Substitutions in a two-helix minibinder against a DUF2867 domain-containing protein

The target is a DUF2867 domain-containing protein from Alteromonadales, and the sequence used may be only one domain of it. The binder is a minibinder of 90 residues. Everything below, structures and outcomes alike, was computed; no assay was run.

Target sequence: MNGIPTKSSVYQYVHDASFADGFSSLTGYENQSALDMYLSLIQETPVWINMLMSLRNKVVSKFGLKDLGHLAEIEPSKLSSDYKIGDRVGIFILSANEHNEIILEDSDKHLNVKISFYIEPNGKTATVYLNTVVHVKNTLGKVYMFFVGPVHKIIVPSILKKLPRP

Starting design: DEEIEEEIKETKENIDLLKEAYKKQQEYVEIFKEEGKKLIESGKISPEEKEELKAAVKNLEELFEGEEEVFEEIYKELEEELEEAKKKKQ

The two are predicted to dock like this:
């Protein structure tokens, strides 16, 4: 069980994924778009999570792999309404932008990463999911995910905890 | 034959990369602990963030301990691939 909700549009890619997980948090909700919540959330990344990502990036670069950057490497003044499909959000490409779900993608010769930020509203609260689906294309991608997987399982739920409490 | 030789070489290189990645997991945890201590001593993080960081170190150590079985499984797969490639050369 990977924790990815069946109503997320990335659920269709889970069956043949090399790595798939979903984390969720309950938050107060005022009908913000998924992109708006995502942009606000990643800009509140704690210093220690940025340190963890910096250390991860140093290790993966020694394998000759792409530097993954940091989640908050986005244009701080760009409003969610100014984004279009195909625009960059950090290292990712915005491939879907629905009110309750965005999809961010990054792909290279080693792996494809799809990230879904999915909102499941319930009145004045919502359950927010951050879903990750990875397809590995070669053995180097497999080695990469062997290292990155545990780090990812620390980063994602820690960031979701920064959502406003209901 | 030349394709088979390259397959053997690549599989050996991937085994070495896997071993290095496994070694790097231990180094990563130790460096994270050292940098975390410096961050705590700097006074740049709140008491809440300090407790979150301590929990993250413990959780990461536990997650990497669980990686031994994953390492062994991947290693076995690669060794089998290497042996199959060597049989093709016979």
């Amino acid at each position: 069980m990977n924790g990815i909700p069946t109503k997320s549009s990335v659920y269709q890619y889970v069956h043949d994924a090399s790595f798939a997980d979903g984390f969720s948090s309950l938050t107060g909700y005022e009908n913000q778009s998924a992109l708006d919540m995502y942009l606000s959330l990643i800009q509140e990344t704690p210093v220690w999570i940025n340190m963890l990502m910096s250390l991860r990036n140093k290790v993966v670069s020694k394998f000759g792999l792409k530097d993954l950057g940091h989640l908050a490497e986005i244009e701080p003044s760009k409003l969610s309404s100014d984004y279009k499909i195909g625009d960059r959000v950090g290292i990712f490409i915005l491939s879907a932008n629905e009110h309750n779900e965005i999809i961010l993608e990054d792909s290279d010769k080693h792996l494809n990463v799809k990230i879904s930020f999915y909102i499941e509203p319930n009145g004045k609260t919502a359950t927010v999911y951050l879903n990750t689906v990875v397809h590995v294309k070669n053995t180097l991608g497999k080695v990469y995910m062997f290292f990155v997987g545990p780090v990812h399982k620390i980063i994602v739920p820690s960031i979701l905890k920064k959502l406003p409490r209901p | 034959d030349e394709e088979i030789e390259e397959e053997i070489k690549e599989t050996k290189e991937n085994i070495d990369l896997l071993k290095e990645a496994y070694k790097k997991q231990q180094e990563y945890v130790e460096i994270f602990k050292e940098e975390g201590k410096k961050l705590i001593e700097s006074g740049k993080i709140s008491p809440e963030e300090k407790e979150e960081l301590k929990a993250a170190v413990k959780n990461l150590e536990e997650l990497f301990e669980g990686e031994e079985e994953v390492f062994e499984e991947i290693y076995k797969e690669l060794e089998e691939e290497l042996e199959e490639a060597k049989k093709k050369k016979q």

The starting design laid two helices against the target. On helix 1, the binder's Leu17, Leu18 and Ala21 faced the target's Phe63, Val143 and Phe146. Further along, Tyr28, Ile31 and Phe32 met Leu52 and Leu55, and Leu39 reached Val47 and Trp48. On helix 2, Leu53 and Ala56 sat against the same Trp48, Leu60 and Leu63 covered Pro150 and Ile154, and Val70, Phe71 and Ile74 returned to Phe146. Charge framed this greasy surface: the binder's Glu52 paired with the target's Lys162, and Glu77 with Lys142. Lys24 of the binder, by contrast, lay close to the target's Lys62, which has the same charge.

In each round, one or more substitutions were made in the best design so far, called the parent sequence.

Round 1. The substitutions were glutamine in place of Glu49 and glycine in place of Leu78, both on helix 2. The pair scored below the parent sequence, so neither was kept. Glu49 had made only light contact with the target's Pro46, Val47 and Trp48, while Leu78 had rested on Thr139. The variant's own contacts could not be modelled reliably. Glycine has no side chain to cover Thr139, which may have contributed, but the two changes were not separated.

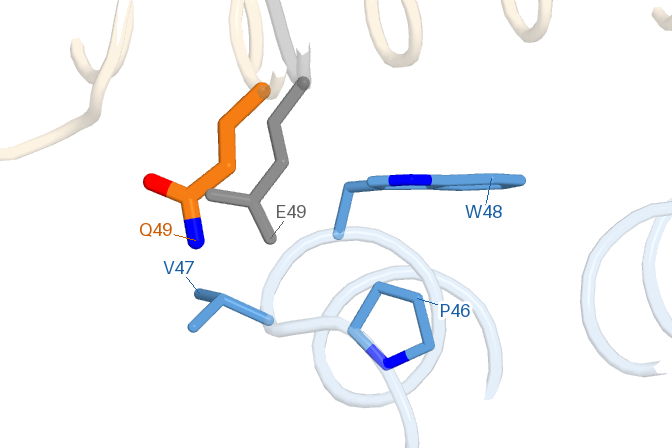
Close-up of glutamine in place of Glu49 on the binder, with the old side chain in gray, the new one in orange and the target's Pro46, Val47 and Trp48 in blue. Here and below, any dashes link polar atoms that lie close in one sampled model; the text goes by what most predictions agree on, which may be fewer bonds.

Round 2. Phenylalanine went in place of both Ala21 and Tyr28 on helix 1. Predicted binding was greatly improved, and both substitutions were carried forward. Ala21 had touched the target's Phe63 and Phe146; Phe21 kept those and added Val59, Leu65, Val143 and Phe147. At position 28, the tyrosine side chain had hydrogen-bonded to the backbone of the target's Leu52. Phe28 gave that up but kept its greasy neighbors and gained Val59. The likeliest reason is the larger nonpolar surface buried against a nonpolar patch, though the share owed to each phenylalanine is unknown.

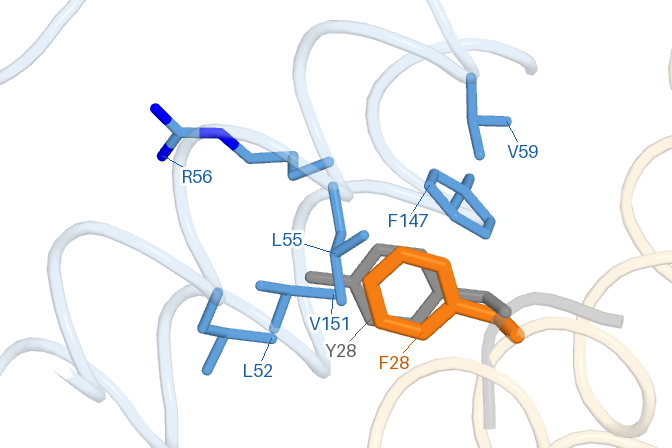
Close-up of phenylalanine in place of Tyr28 on the binder, with the target's Leu52, Leu55, Arg56, Val59, Phe147 and Val151.

Round 3. Threonine was put in place of Asn14, near the start of helix 1. This single substitution was predicted to be severely damaging, and the parent sequence stood. Asn14 had only grazed the target's Thr139, Leu140 and Val143, and no trustworthy contacts were obtained for Thr14. Such a light touch does not explain so large a drop.

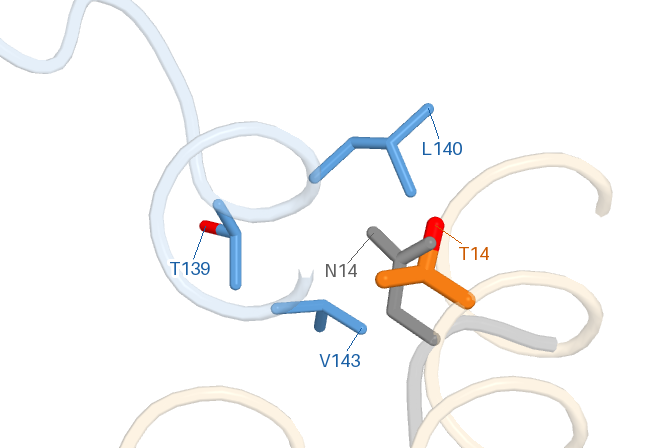
Close-up of threonine in place of Asn14 on the binder, with the target's Thr139, Leu140 and Val143.

Round 4. On helix 2, lysine replaced Ala56 and glutamine replaced Phe64. The double variant fell far below the parent sequence and was dropped. Ala56 had sat against the target's Trp48, and Phe64 against Pro150. The model gave no reliable view of the new side chains. Both substitutions put a polar group where a nonpolar one had met a greasy surface, which probably cost contact, but the loss cannot be divided between them.

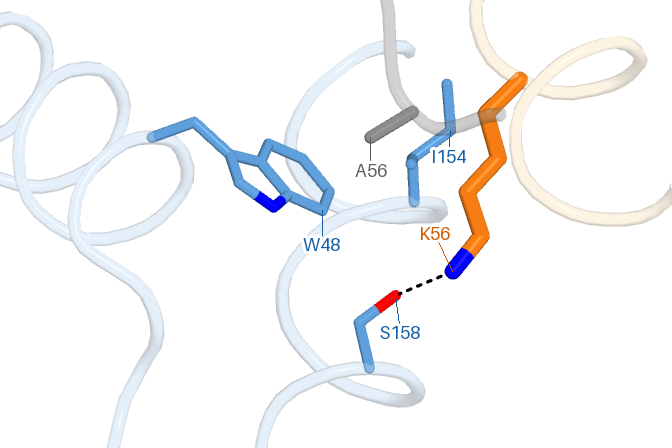
Close-up of lysine in place of Ala56 on the binder, with the target's Trp48, Ile154 and Ser158.

Round 5. Three substitutions came together: tryptophan in place of Ile31 and leucine in place of Phe32 on helix 1, and methionine in place of Leu63 on helix 2. The triple variant underperformed badly in silico, leaving the parent sequence unchanged. Ile31 had touched the target's Leu55; Phe32 had covered Trp48, Met51, Leu52 and Leu55; Leu63 had met Pro150, Lys153 and Ile154. All three newcomers are nonpolar, so greasiness alone was evidently not enough. A poorer fit in size and shape is plausible, but the variant's contacts were too uncertain to show where.

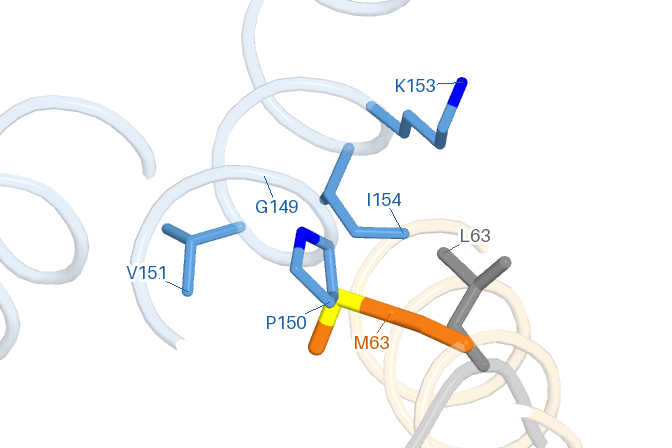
Methionine in place of Leu63 on the binder, laid onto the earlier design's pose, with the target's Gly149, Pro150, Val151, Lys153 and Ile154.

Round 6. Tryptophan took the place of Phe28 on helix 1, and leucine the place of Glu81 near the end of helix 2. Predicted affinity fell sharply, and neither was retained. Phe28 had been surrounded by the target's Leu52, Leu55, Arg56, Val59, Phe147 and Val151, while Glu81 had hydrogen-bonded to Thr139. Leucine cannot make that hydrogen bond, and tryptophan is bulkier than phenylalanine; either could have hurt. With no dependable contacts for the variant, the question stays open.

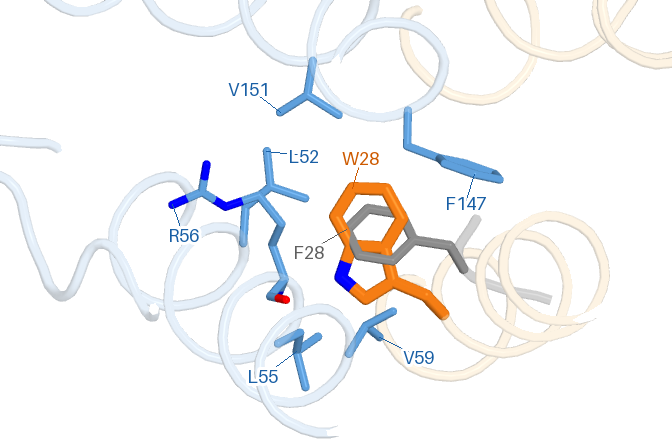
Close-up of tryptophan in place of Phe28 on the binder, with the target's Leu52, Leu55, Arg56, Val59, Phe147 and Val151.

Round 7. Aspartate was placed at Lys24 on helix 1, and lysine at Leu53 on helix 2. The combination scored far below the parent sequence, which was kept. On paper, aspartate should have suited position 24, since the lysine there sat near the target's Lys62. Leu53, however, had covered the target's Trp48, and a charged lysine is a poor match for that greasy contact. That may be the larger problem, but the pair was never split and the new contacts were not resolved.

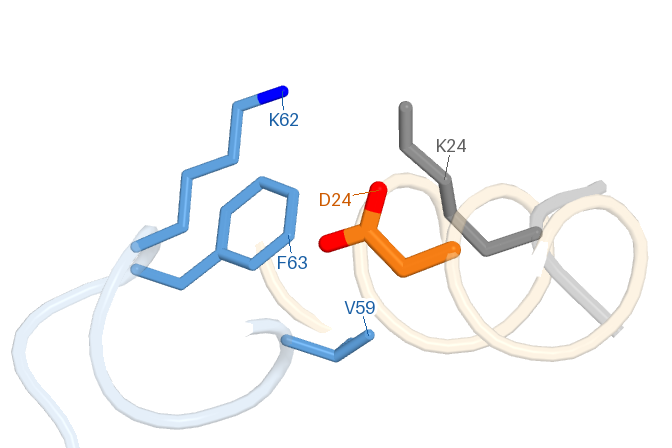
Aspartate in place of Lys24 on the binder, laid onto the earlier design's pose, with the target's Val59, Lys62 and Phe63.

Round 8. The substitutions were phenylalanine in place of Asn14 and isoleucine in place of Leu78, at sites on the two helices that both lie near the target's Thr139. Predicted binding was greatly reduced, and the parent sequence remained. Asn14 had made only slight contact with Thr139, Leu140 and Val143, and Leu78 had rested on Thr139. Phenylalanine is much larger than asparagine and may have crowded the spot, although no settled arrangement was modelled to confirm it.

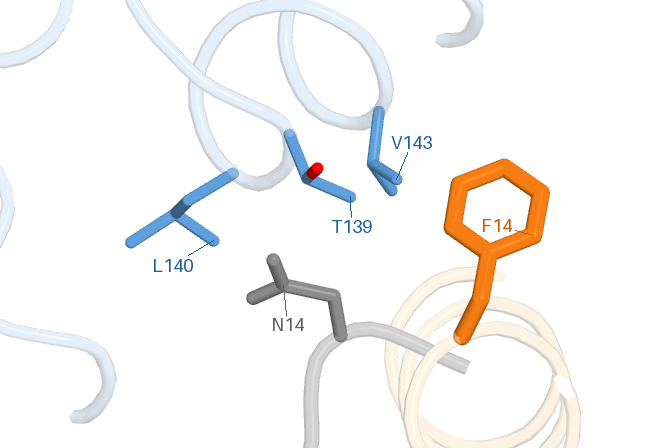
Close-up of phenylalanine in place of Asn14 on the binder, with the target's Thr139, Leu140 and Val143.

Round 9. Valine in place of Ala56, on helix 2, was tested alone. It was predicted to be highly damaging and was not adopted. Ala56 had lain directly against the target's Trp48. Valine is also nonpolar but bulkier, so the likely inference is that there was little room here for a larger side chain. The variant's contacts were too uncertain to check this.

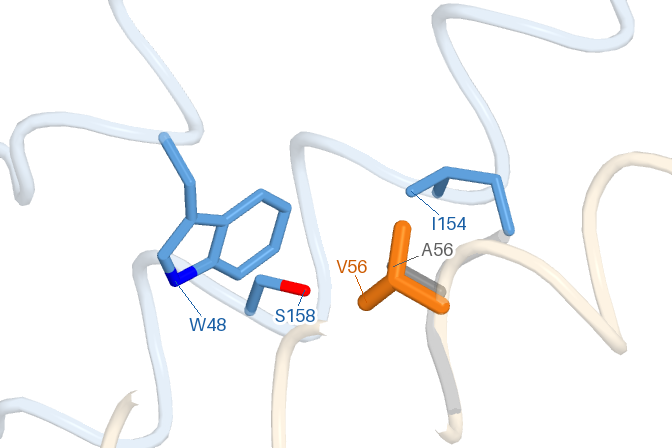
Close-up of valine in place of Ala56 on the binder, with the target's Trp48, Ile154 and Ser158.

Round 10. Two helix 2 substitutions were combined: methionine in place of Glu52 and phenylalanine in place of Leu60. The double variant was far outperformed by the parent sequence in silico and was discarded. Here the new contacts were visible. Met52 touched the target's Trp48 but lost the salt bridge Glu52 had made with Lys162. Phe60 kept Pro150, Val151 and Ile154 and added Leu52 of the target, while the binder's Glu67 lost its contact with Phe146. Losing the charge pair is a reasonable suspect, yet the extra greasy contact did not make up for whatever went wrong.

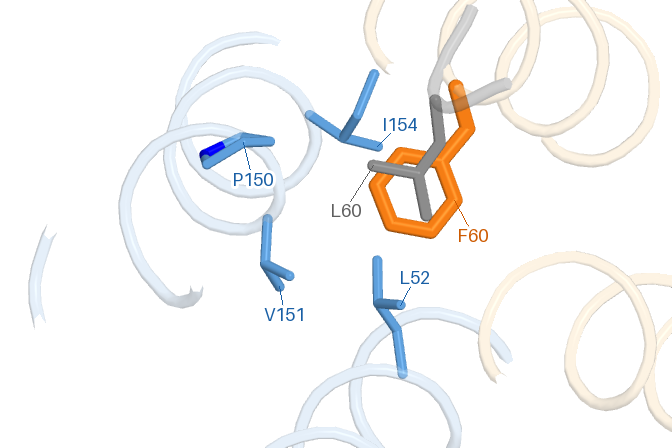
Close-up of phenylalanine in place of Leu60 on the binder, with the target's Leu52, Pro150, Val151 and Ile154.

Round 11. Tyrosine in place of Phe21 on helix 1 was paired with valine in place of Ala56 on helix 2. Predicted affinity dropped heavily, and the parent sequence was unchanged. Phe21 had been enclosed by the target's Val59, Phe63, Leu65, Val143, Phe146 and Phe147, where an added hydroxyl might be unwelcome. But Val56 had already fared very poorly alone, so this round says little about tyrosine. No reliable contacts were available for either new residue.

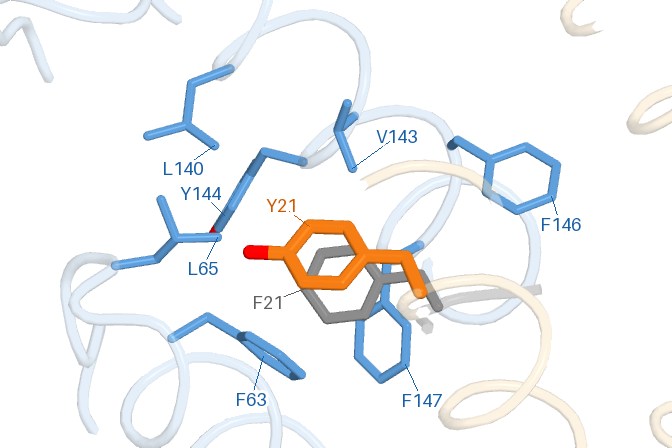
Close-up of tyrosine in place of Phe21 on the binder, with the target's Phe63, Leu65, Leu140, Val143, Tyr144, Phe146 and Phe147.

Round 12. Three helix 2 substitutions were made at once: arginine in place of Leu53, alanine in place of Leu63 and methionine in place of Phe71. The result scored far below the parent sequence, and none was kept. Leu53 had covered the target's Trp48, Leu63 had met Pro150, Lys153 and Ile154, and Phe71 had touched Phe146. Arginine brought charge to a greasy contact and alanine offered less surface, so a loss of nonpolar cover is the simplest inference. The model did not settle the new contacts, and the blame cannot be shared out.

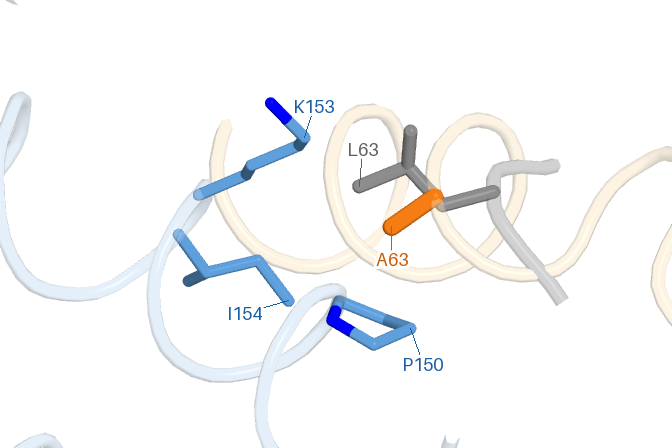
Close-up of alanine in place of Leu63 on the binder, with the target's Pro150, Lys153 and Ile154.

Round 13. Aspartate replaced Glu52 on helix 2, a single substitution that shortened the side chain but kept its charge. Predicted binding was improved, and Asp52 joined the parent sequence. Glu52 had formed a salt bridge with the target's Lys162; Asp52 formed one with Lys161 instead and also lay against Trp48. The binder's Gln25 lost its contact with Phe146. The added contact beside a preserved charge pair may account for the gain.

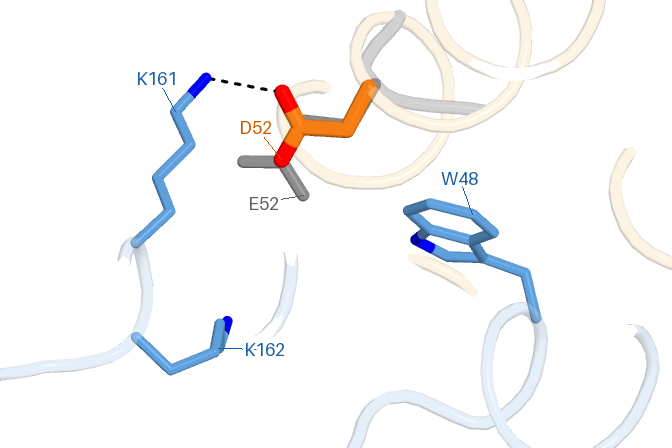
Close-up of aspartate in place of Glu52 on the binder, with the target's Trp48, Lys161 and Lys162.

Round 14. Lysine went in place of Tyr22 on helix 1, with aspartate in place of Glu49 and glutamine in place of Glu67 on helix 2. The trio outperformed the parent sequence in silico, and all three were carried forward. Lys22 still touched the target's Phe146. Asp49 gained a salt bridge with Lys162, where Glu49 had made only light contact. The Gln67 side chain hydrogen-bonded to the backbone of Phe146 and also met Pro150. The new polar links are a plausible source of the gain, though no one substitution can claim it.

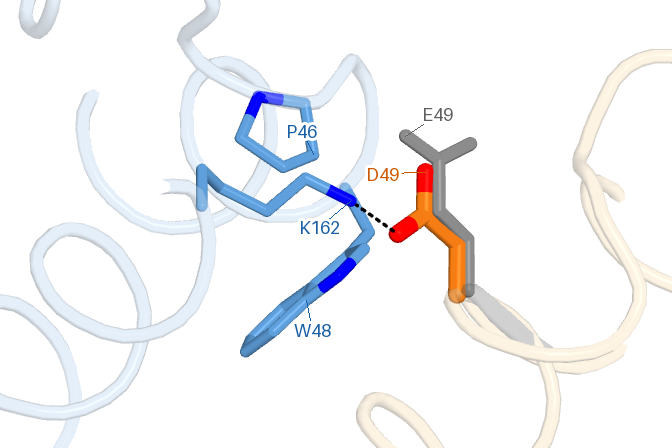
Close-up of aspartate in place of Glu49 on the binder, with the target's Pro46, Trp48 and Lys162.

Round 15. Leucine in place of Asn14 on helix 1 was combined with phenylalanine in place of Leu60 on helix 2. This was predicted to be strongly damaging, so the parent sequence held. Asn14 had been touching the target's Leu140, and Leu60 had covered Pro150, Val151 and Ile154. Both new residues are nonpolar and might have been expected to suit such neighbors. No dependable contacts were modelled, and the old ones do not explain the loss.

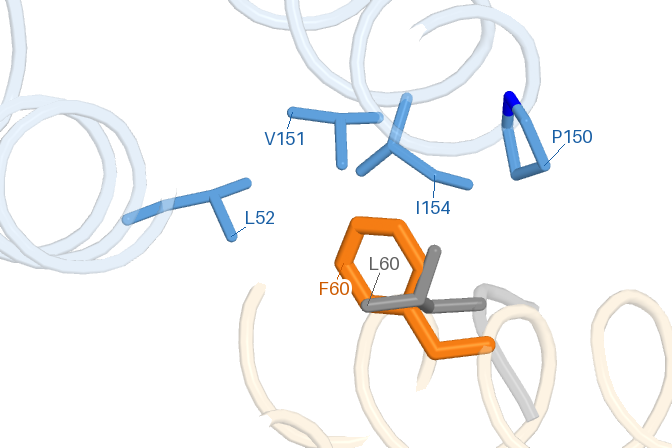
Close-up of phenylalanine in place of Leu60 on the binder, with the target's Leu52, Pro150, Val151 and Ile154.

Round 16. Methionine was placed at Phe64 and lysine at Gln67, neighbors on helix 2. Predicted affinity fell, though not drastically, and the parent sequence was retained. Met64 kept the target's Pro150 but lost Phe147. Lys67 still touched Phe146 and Pro150 but no longer made the hydrogen bond to the backbone of Phe146. Nearby, the binder's Lys22 lost Phe146 and Leu60 lost Val151. Fewer contacts fit a lower score, but the two substitutions were not tested apart.

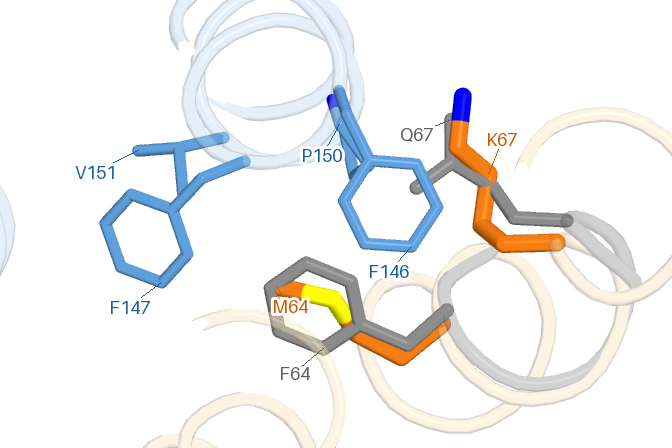
Close-up of methionine in place of Phe64 and lysine in place of Gln67 on the binder, with the target's Phe146, Phe147, Pro150 and Val151.

Round 17. Tyrosine went in place of both Leu53 and Glu77 on helix 2. The double variant scored far below the parent sequence and was rejected. Tyr53 still lay against the target's Trp48, but Tyr77 held no steady contact, whereas Glu77 had made a salt bridge with Lys142. On helix 1, Leu17 gained Leu140, while Asn14 lost that residue and Leu18 lost Val143 and Phe146. Loss of the charge pair at Lys142 is a likely contributor, with the effect of Tyr53 unresolved.

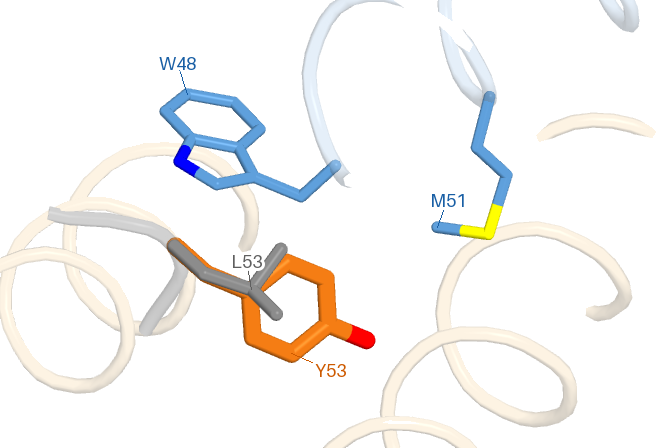
Close-up of tyrosine in place of Leu53 on the binder, with the target's Trp48 and Met51.

Round 18. Threonine in place of Asn14 and glutamate in place of Lys24, both on helix 1, were joined by tyrosine in place of Phe64 on helix 2. Predicted binding was greatly reduced, and nothing was carried forward. Two of the changes looked good locally: Glu24 formed a salt bridge with the target's Lys62, and the Tyr64 side chain hydrogen-bonded to the backbone of Phe147. Thr14, however, lost steady contact, the binder's Leu18 lost Phe146, and Phe21 lost Val59 and Leu65. Thr14 had already done very poorly alone, so it may have outweighed the new polar links.

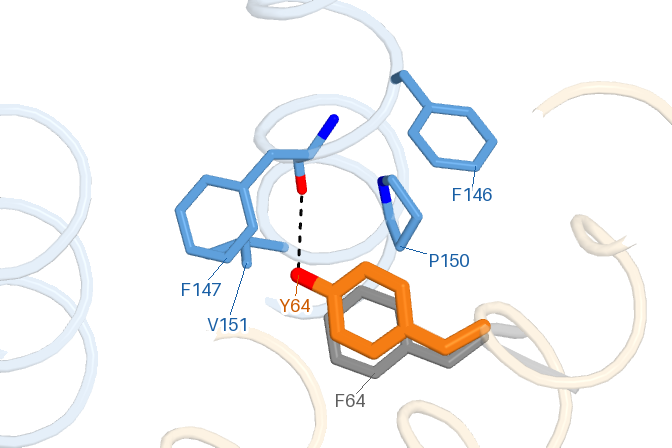
Close-up of tyrosine in place of Phe64 on the binder, with the target's Phe146, Phe147, Pro150 and Val151.

The best design overall was the one that emerged from round 14. It carried Phe21, Lys22, Phe28, Asp49, Asp52 and Gln67, and was predicted to bind far better than the starting design.

Final design: DEEIEEEIKETKENIDLLKEFKKKQQEFVEIFKEEGKKLIESGKISPEDKEDLKAAVKNLEELFEGQEEVFEEIYKELEEELEEAKKKKQ

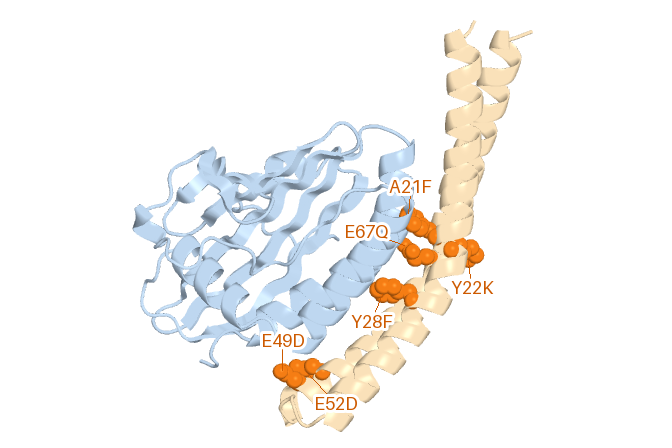
The whole final complex, with the target in pale blue, the binder in pale orange and the side chains that differ from the starting design as orange spheres.

What did this target want from a binder? The predictions favored a broad nonpolar core on helix 1, with phenylalanine at positions 21 and 28 against the target's Val59, Phe146, Phe147 and their neighbors. Those two arrived together, so their separate worth is unknown. On helix 2, the retained leucines at 53, 60 and 63 and phenylalanines at 64 and 71 covered Trp48, Pro150, Ile154 and the Phe146 region. Every replacement tried at these five positions belonged to a losing combination, which supports keeping them without proving each one essential.

Two positions gave clearer lessons because they were tested alone. Position 56, against Trp48, favored small alanine over valine. Position 14 favored asparagine over threonine, for reasons the contacts do not reveal; leucine and phenylalanine there also lost, but only in company.

Around the core, the predictions favored acids facing the target's lysines. Aspartate at 52 beat glutamate in a direct comparison, aspartate at 49 came in with a winning trio, and glutamate at 77 was best left in place. Glutamine at 67, able to hydrogen-bond to the backbone of Phe146, belonged to that same trio. Lysine at 24 is an open case: it sits near a target lysine, yet both acids tried there came with other, possibly harmful, changes.

What the predictions advise avoiding is charge against Trp48 at position 53, extra bulk at 56, and trading away an acid that pairs with a lysine. They also caution that one attractive new contact does not guarantee a better design.